Reading side-chain swaps at a nanobody interface

A surface built from β-strands poses a mixed chemical problem. Its backbone groups need hydrogen-bond partners, its nonpolar side chains favor being covered, and the charges between them resist losing their water. Here a nanobody (VHH) faces such a surface on the Phage-Barnase-EndoU-ColicinE5/D-RelE like nuclease 2 domain-containing protein. Every structure described, and every gain, loss or tie, comes from computation rather than measurement.

The target sequence, which may be one domain of the protein: MELEEPVLKILRKKYQPSSFIETHCNRYDMAFKTDKEGDAIVLVLGRKDDTGHIKGERFTRRLRQMANGRIVKEYWEHKGKAS

The starting nanobody: EVQLVESGGGLVQPGGSLRLSCAASGRTFSIAFMAWYRQAPGKGRELVAGINNYDLTNYADSVKGRFTISRDNAKNTLYLQMNSLRPEDTAVYYCVAGLRGRGPISVYNPADAPYWGQGTLVTVSS

Computed backbone of the complex, before any changes:
């Protein structure tokens, strides 16, 4: 499962460091946390149920070193269903 | 309103373990996150760990790998498992809660956590 560009645009923004953020994007509800630099690192994406919990999938931001050893490419790894 | 009651503090030797509990009551459905803060003698309050409704967690660097925050949603209870305790961990530990809001919530901003317990003292000493 790959994240759509509107979701990625939200995740690329800078936020308050070490924070929990809840928002929405089109048909999705989003909950994520940020690291000490204010970058999103863990996302729960789905739809809120009647209790306000997001039923959906968990993603973790990863950095992959390119073949030349210097260039780092960011991607979001699907970690399975969020509870 | 939300009420928070901590328990589990005490005297322990260096290298020991303690488990803190915090019972939440009142309008608990409105809670967006819970956290543990601590205040050592002569120092300001500092975040120890926070957890939200989706089990996303944050930890202070000084406690990573030693402390674990968790929740039991059925009991509205927050826990802090503290292992490998050091004298520097001596402090009053506070359970705190923040409510759902319209914007981002920072576990490092006390204004986002208006509800505080009375605190439980942890002393790490020989």
């Amino acid at each position: 499962m790959e994240l759509e560009e509107p979701v990625l645009k939200i995740l690329r923004k800078k936020y308050q460091p070490s924070s929990f953020i809840e928002t929405h994007c089109n048909r999705y509800d989003m909950a994520f946390k940020t690291d000490k630099e204010g970058d999103a690192i863990v996302l729960v994406l789905g739809r809120k149920d009647d209790t306000g919990h997001i039923k959906g999938e968990r993603f973790t931001r990863r950095l992959r070193q390119m073949a030349n050893g210097r260039i780092v490419k960011e991607y979001w790894e699907h970690k399975g269903k969020a509870s | 309103e939300v009420q928070l009651v901590e328990s589990g503090g005490g005297l322990v030797q260096p290298g020991g373990s303690l488990r803190l509990s915090c019972a939440a009551s009142g309008r608990t459905f409105s809670i967006a996150f819970m956290a543990w803060y601590r205040q050592a003698p002569g120092k300001g309050r500092e975040l120890v760990a926070g957890i939200n409704n989706y089990d996303l967690t944050n930890y202070a660097d000084s406690v990573k790998g030693r402390f674990t925050i968790s929740r039991d949603n059925a009991k509205n209870t927050l826990y802090l498992q503290m292992n490998s305790l050091r004298p520097e961990d001596t402090a009053v530990y506070y359970c705190v809660a923040g409510l759902r809001g319209r914007g981002p919530i920072s576990v490092y901003n006390p204004a986002d956590a208006p509800y505080w317990g009375q605190g439980t003292l942890v002393t790490v000493s020989s």

Numbering is sequential along each chain and follows no antibody scheme. At the start, binder Phe33, Asn52, Leu56, Asn58 and Val107 gather around target Phe20, and binder Asp61 forms a salt bridge with target Lys36. Each design is compared with the parent sequence, meaning the best one so far.

The first design combines Tyr54→Phe and Thr57→Phe in CDR2 with Pro104→Met in CDR3, and predicted binding is greatly improved. Binder residue 54 still lies against target Glu22, Ala31 and Ile54, and residue 57 keeps its backbone hydrogen bond to target Lys33. Where proline only grazed the target, Met104 makes a backbone hydrogen bond to target Thr23 and rests on His24. Binder Ser106 now pairs its backbone with that of target Glu22, while binder Val107 moves from target Phe20 to Gln16 and Ile21. Removing proline frees a backbone NH and may let CDR3 align with the target strand, although no single swap can take the credit. All three pass into the parent sequence.

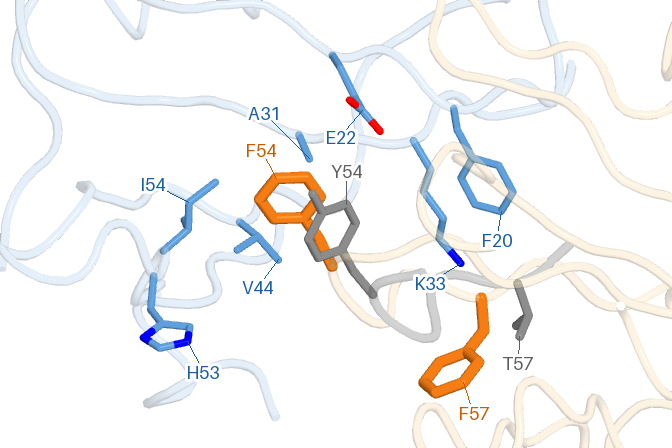
Tyr54→Phe and Thr57→Phe, with old side chains in gray, new ones in orange, and target residues including Glu22, Ala31, Lys33 and Ile54 in blue. Each close-up shows one of several predicted models, with close polar atoms joined by dashes; some don't hold up in repeat predictions, and the text doesn't count them.

Ser106→Lys, in CDR3, is predicted to strengthen binding. The backbone pairing with target Glu22 persists, and the new positive charge sits near target Lys48. Attraction to the acidic Glu22 may outweigh that repulsion, though no salt bridge appears in this model. Lys106 is carried forward.

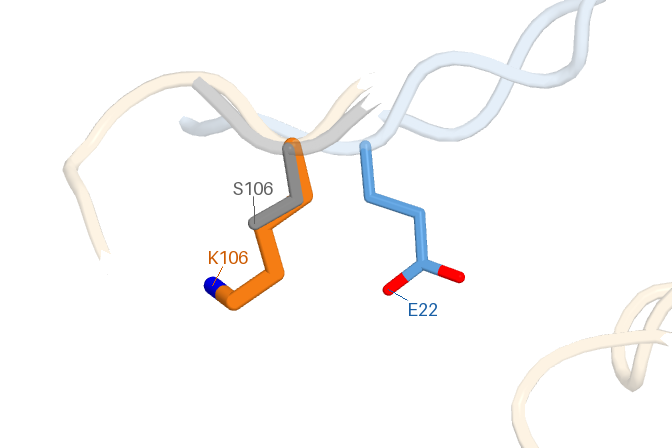
Ser106→Lys beside target Glu22.

Asn53→Tyr and Phe57→Leu in CDR2, together with Lys106→Asn, give a design that scores far below the parent sequence. The original residues make backbone hydrogen bonds to target His53, Lys33 and Glu22, respectively. The variant cannot be placed reliably on the target, so its contacts are unknown. Losing the lysine may contribute, but the swaps cannot be separated, and none is kept.

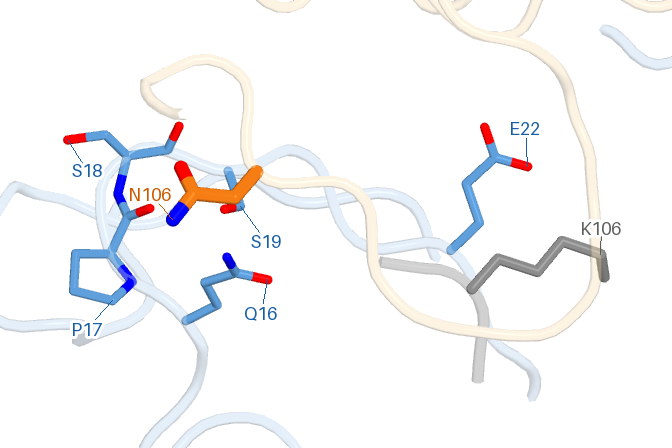
Lys106→Asn, with the variant laid onto the earlier design's pose, near target Gln16, Ser18, Ser19 and Glu22.

With Val107→Leu in CDR3, predicted binding is reduced. Leucine retains valine's contacts with target Gln16 and Ile21 and also reaches Ser19, but binder Asn109 loses its contact with target Gln16. The longer side chain may nudge the neighboring loop out of place, so touching more residues need not mean fitting better. Valine stays.

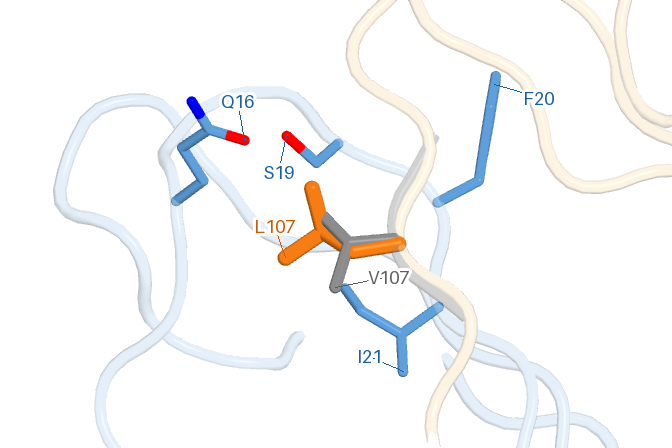
Val107→Leu among target Gln16, Ser19, Phe20 and Ile21.

Leu56→Tyr, in CDR2, is predicted to weaken binding sharply. Leucine sits in a nonpolar patch formed by target Phe20, Ala31, Phe32, Val42 and Val44. Of these, tyrosine keeps only Val42, and it instead leans on and hydrogen-bonds to target Lys33. Binder Phe33, Phe54 and Asp55 also lose contacts. The likely lesson is that a long, polar-tipped ring fits this patch poorly, and a new hydrogen bond cannot repay the lost burial. The parent sequence keeps leucine.

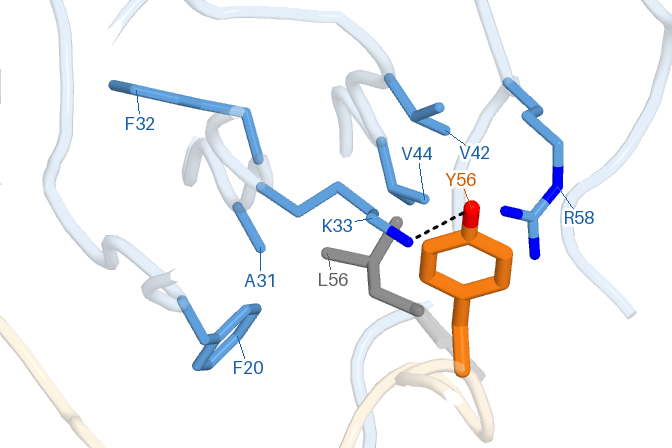
Leu56→Tyr with target Phe20, Ala31, Phe32, Lys33, Val42 and Val44.

A design carrying Gly50→Trp and Asn52→Arg in CDR2 and Arg100→Tyr in CDR3 scores far below the parent sequence. Trp50 covers target Ser19 and Phe20, where glycine made little contact. Arg52 stays on target Phe20 and adds a salt bridge to Glu22 and a hydrogen bond to the Gly52 backbone. Tyr100, replacing a residue with no stable partner, bonds to the backbone of target Thr51 and Gly52. Meanwhile, binder Phe54 leaves target Glu22 and Ala31, and binder Asp55 trades its backbone bond to target Arg58 for a salt bridge. Added bulk may displace CDR2, but the contacts single out no culprit. All three swaps are dropped.

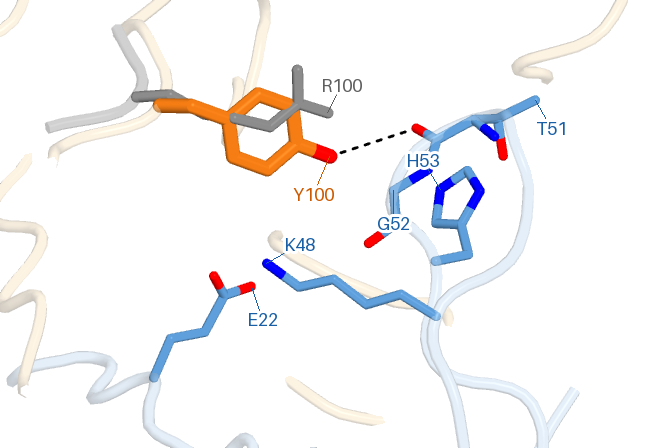
Arg100→Tyr near target Glu22, Lys48, Thr51, Gly52 and His53.

Tyr108→Phe, in CDR3, greatly reduces predicted binding. In the parent sequence, Tyr108 pairs its backbone with target Phe20 and lays its ring against Phe20 and Glu22. Phenylalanine does the same, so the contacts do not explain the loss. The hydroxyl is the only chemical difference, which suggests that it matters, and tyrosine is retained.

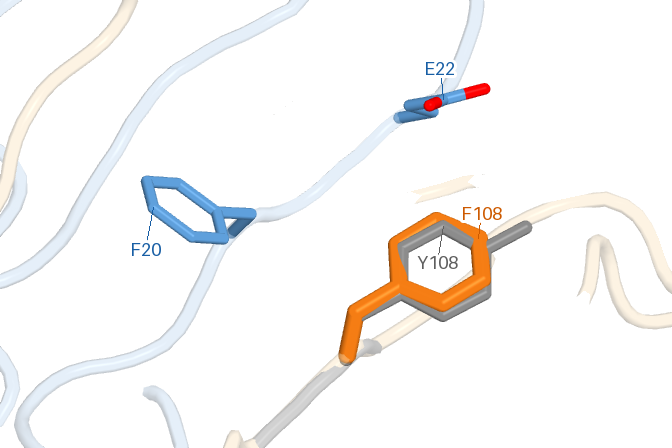
Tyr108→Phe against target Phe20 and Glu22.

Phe54→Tyr restores the starting residue in CDR2 and leaves predicted binding essentially unchanged. Both rings contact target Glu22, Ala31 and Ile54, and both residues make a backbone bond to target Arg58, although tyrosine loses touch with target His53. This hydroxyl seems to matter little, implying that the first design's gain comes mainly from its other swaps. Phe54 remains.

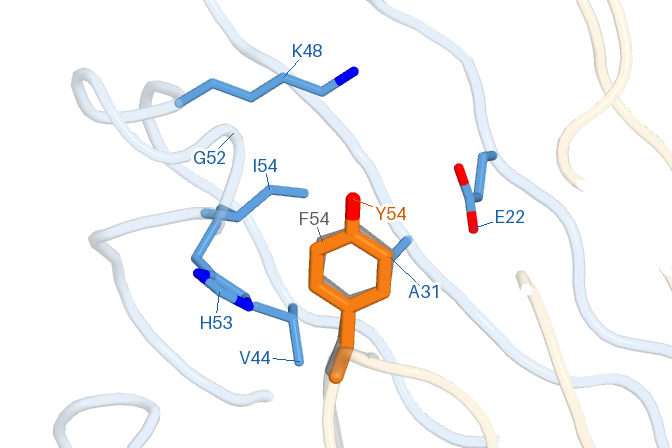
Phe54→Tyr with target Glu22, Ala31, His53 and Ile54.

At the same position, Phe54→Leu is predicted to weaken binding. Leucine reaches the same target residues, Glu22, Ala31, His53 and Ile54, but the backbone bond to target Arg58 disappears. Since phenylalanine and tyrosine perform alike, a flat aromatic ring probably seats this part of CDR2 better than a branched chain does. The swap is set aside.

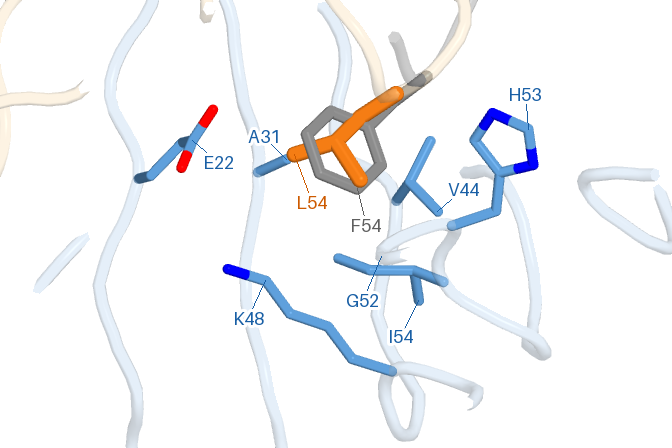
Phe54→Leu with target Glu22, Ala31, His53 and Ile54.

Predicted binding is improved by Asn52→Phe in CDR2. Asparagine contacts only target Phe20, whereas the ring spans Phe20, Glu22 and Ala31. Its neighbors adjust: binder Asn53 settles against target Ala31 and Ile54 and bonds to the Ile54 backbone, binder Phe54 gives up target Glu22 and Ala31, and binder Phe33 leaves target Phe20. The ring plausibly covers this largely nonpolar surface better than a small amide can. Phe52 joins the parent sequence.

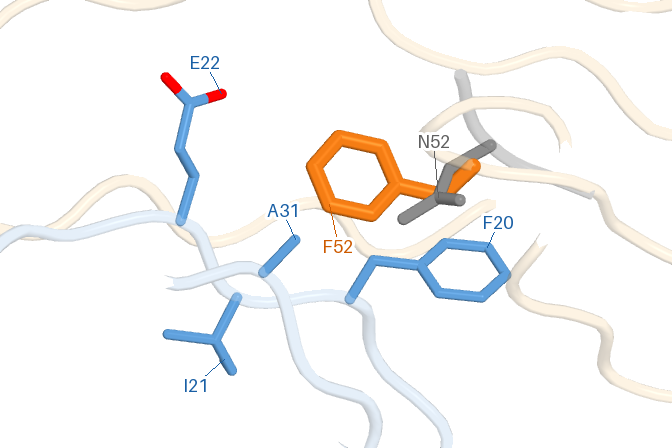
Asn52→Phe beside target Phe20, Ile21, Glu22 and Ala31.

Ile105→Val, in CDR3, scores about level with the parent sequence. Isoleucine only brushes target Ile21, Glu22 and Thr23, and valine is similarly loose against these and Tyr15. A side chain so lightly engaged can apparently spare a carbon. Isoleucine is kept.

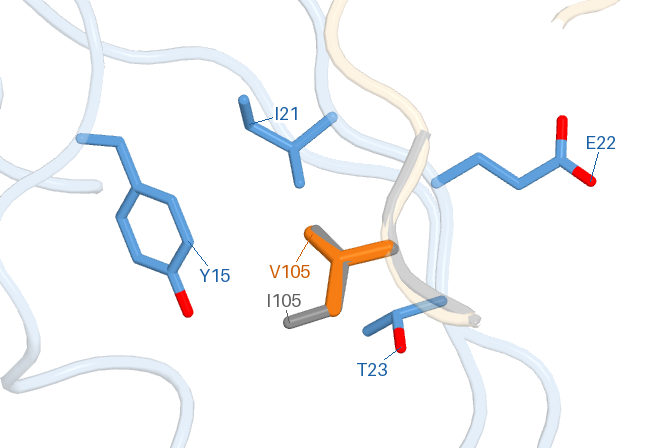
Ile105→Val near target Tyr15, Ile21, Glu22 and Thr23.

Together, the CDR3 swaps Arg100→Leu, Lys106→Tyr and Asn109→Gln are predicted to weaken binding greatly. In the current parent sequence, both Arg100 and Lys106 form salt bridges with target Glu22. Leu100 finds no lasting contact, and Tyr106 preserves the backbone pairing and packing but has no charge. Residue 109 exchanges its contact with target Gln16 for a hydrogen bond to Ser19. Depriving target Glu22 of both positive partners is a reasonable explanation, though no swap is isolated here. The parent sequence stands.

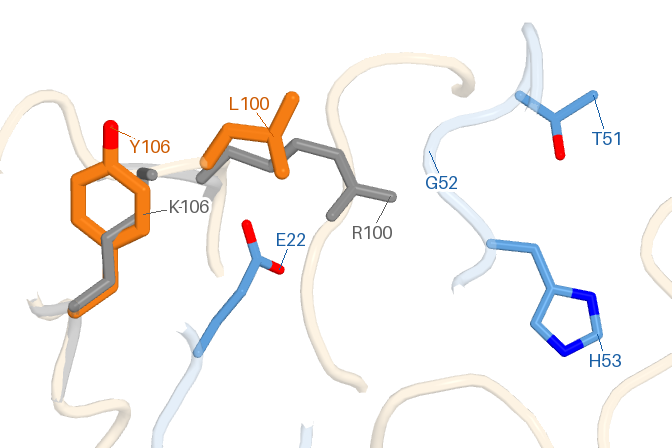
Lys106→Tyr and Arg100→Leu with target Glu22, Thr51, Gly52 and His53.

Asp55→Gly, in CDR2, reduces predicted binding. Aspartate makes a backbone hydrogen bond to target Arg58, while glycine merely skims target Val42, Arg58 and Ala82. Binder Phe54 also picks up target Ala82 and Ser83. Glycine's flexibility may loosen the turn, which would show how a side-chain swap can cost a backbone bond. Aspartate stays.

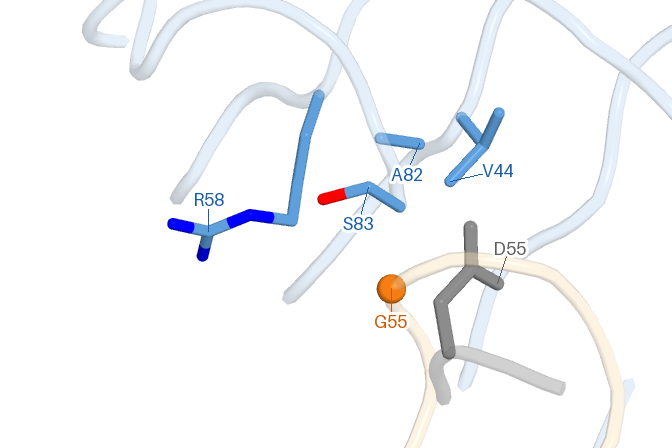
Asp55→Gly near target Val44, Arg58, Ala82 and Ser83.

After Lys106→Arg, predicted binding is about the same. Arginine reproduces the backbone pairing, packing and salt bridge with target Glu22, and it too lies near target Lys48. Given lysine's advantage over serine, the useful feature appears to be a long, positive side chain of either kind. Lysine remains in place.

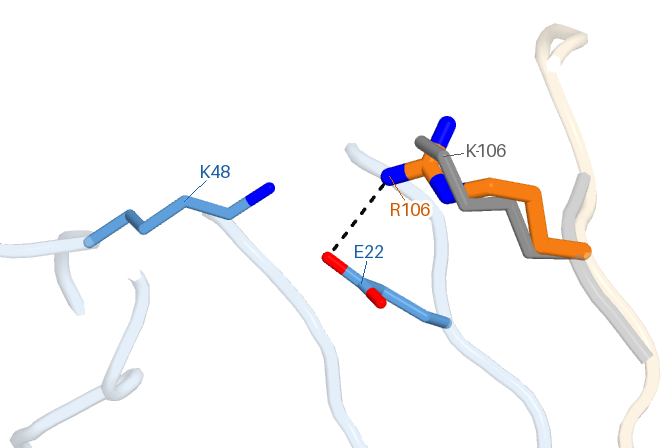
Lys106→Arg with target Glu22 and Lys48.

The CDR3 swap Asn109→Gly scores below the parent sequence. Asparagine rests against target Gln16, whereas glycine hardly reaches Gln16 or Ser19. Binder Phe33 regains target Phe20 and binder Tyr108 gains a hydrogen bond to target Glu22, but these apparently fail to offset the lost packing or a floppier loop. Asparagine is retained.

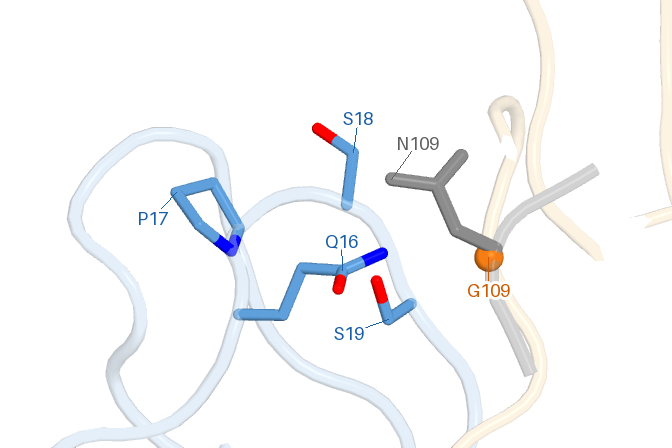
Asn109→Gly beside target Gln16, Pro17, Ser18 and Ser19.

Combining Phe54→Leu and Phe57→Tyr in CDR2 with Ile105→Asp in CDR3 reduces predicted binding. Binder residues 54 and 57 keep their respective contacts with target His53 and Lys33. Asp105 gains a hydrogen bond to target Thr23, but binder Met104 loses its backbone bond to that same residue. Leu54 is unfavorable on its own in an earlier parent sequence, and an acid near target Glu22 could add a penalty, but the blame cannot be apportioned. None of these swaps is adopted.

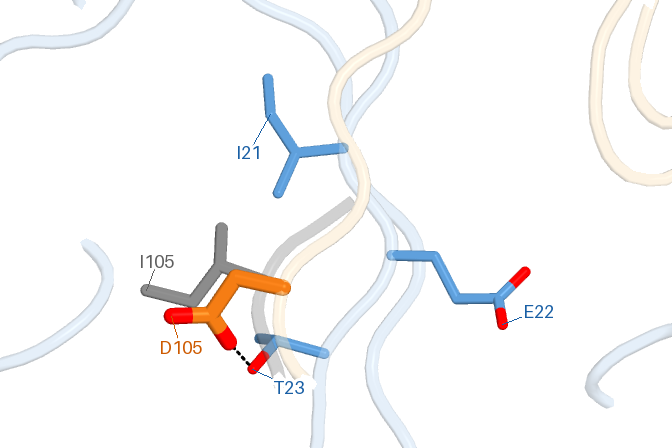
Ile105→Asp near target Ile21, Glu22 and Thr23.

The best design overall therefore carries Asn52→Phe, Tyr54→Phe, Thr57→Phe, Pro104→Met and Ser106→Lys. Its predicted binding is far better than that of the start, and its interface is modelled with confidence.

Its sequence: EVQLVESGGGLVQPGGSLRLSCAASGRTFSIAFMAWYRQAPGKGRELVAGIFNFDLFNYADSVKGRFTISRDNAKNTLYLQMNSLRPEDTAVYYCVAGLRGRGMIKVYNPADAPYWGQGTLVTVSS

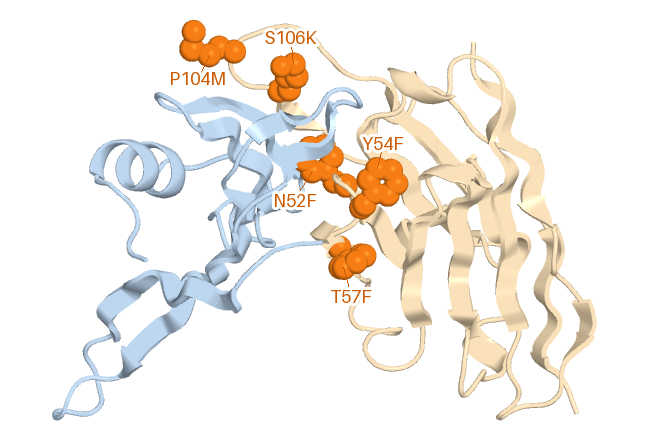
The whole final complex, with the target in pale blue, the binder in pale orange, and side chains that differ from the start as orange spheres.

For this target, the predictions favor a CDR2 that covers the nonpolar surface around target Phe20, Ala31 and Val42, using leucine at binder position 56 and phenylalanine at 52. They also favor an aromatic ring at 54 and aspartate over glycine at 55, with backbone bonds from 55 and 57 to target Arg58 and Lys33.

In CDR3, they favor backbone hydrogen bonds from binder positions 104, 106 and 108 to the target strand running from Phe20 to Thr23. Lysine or arginine suits 106, where it joins binder Arg100 at target Glu22, and valine at 107, tyrosine at 108 and asparagine at 109 complete the fit. Position 105 accepts isoleucine or valine. The predictions argue against tyrosine at 56, leucine at 54 or 107, phenylalanine at 108 and glycine at 55 or 109. Less certainly, since the evidence comes from combined swaps, they also argue against crowding CDR2 or removing the positive charges around target Glu22.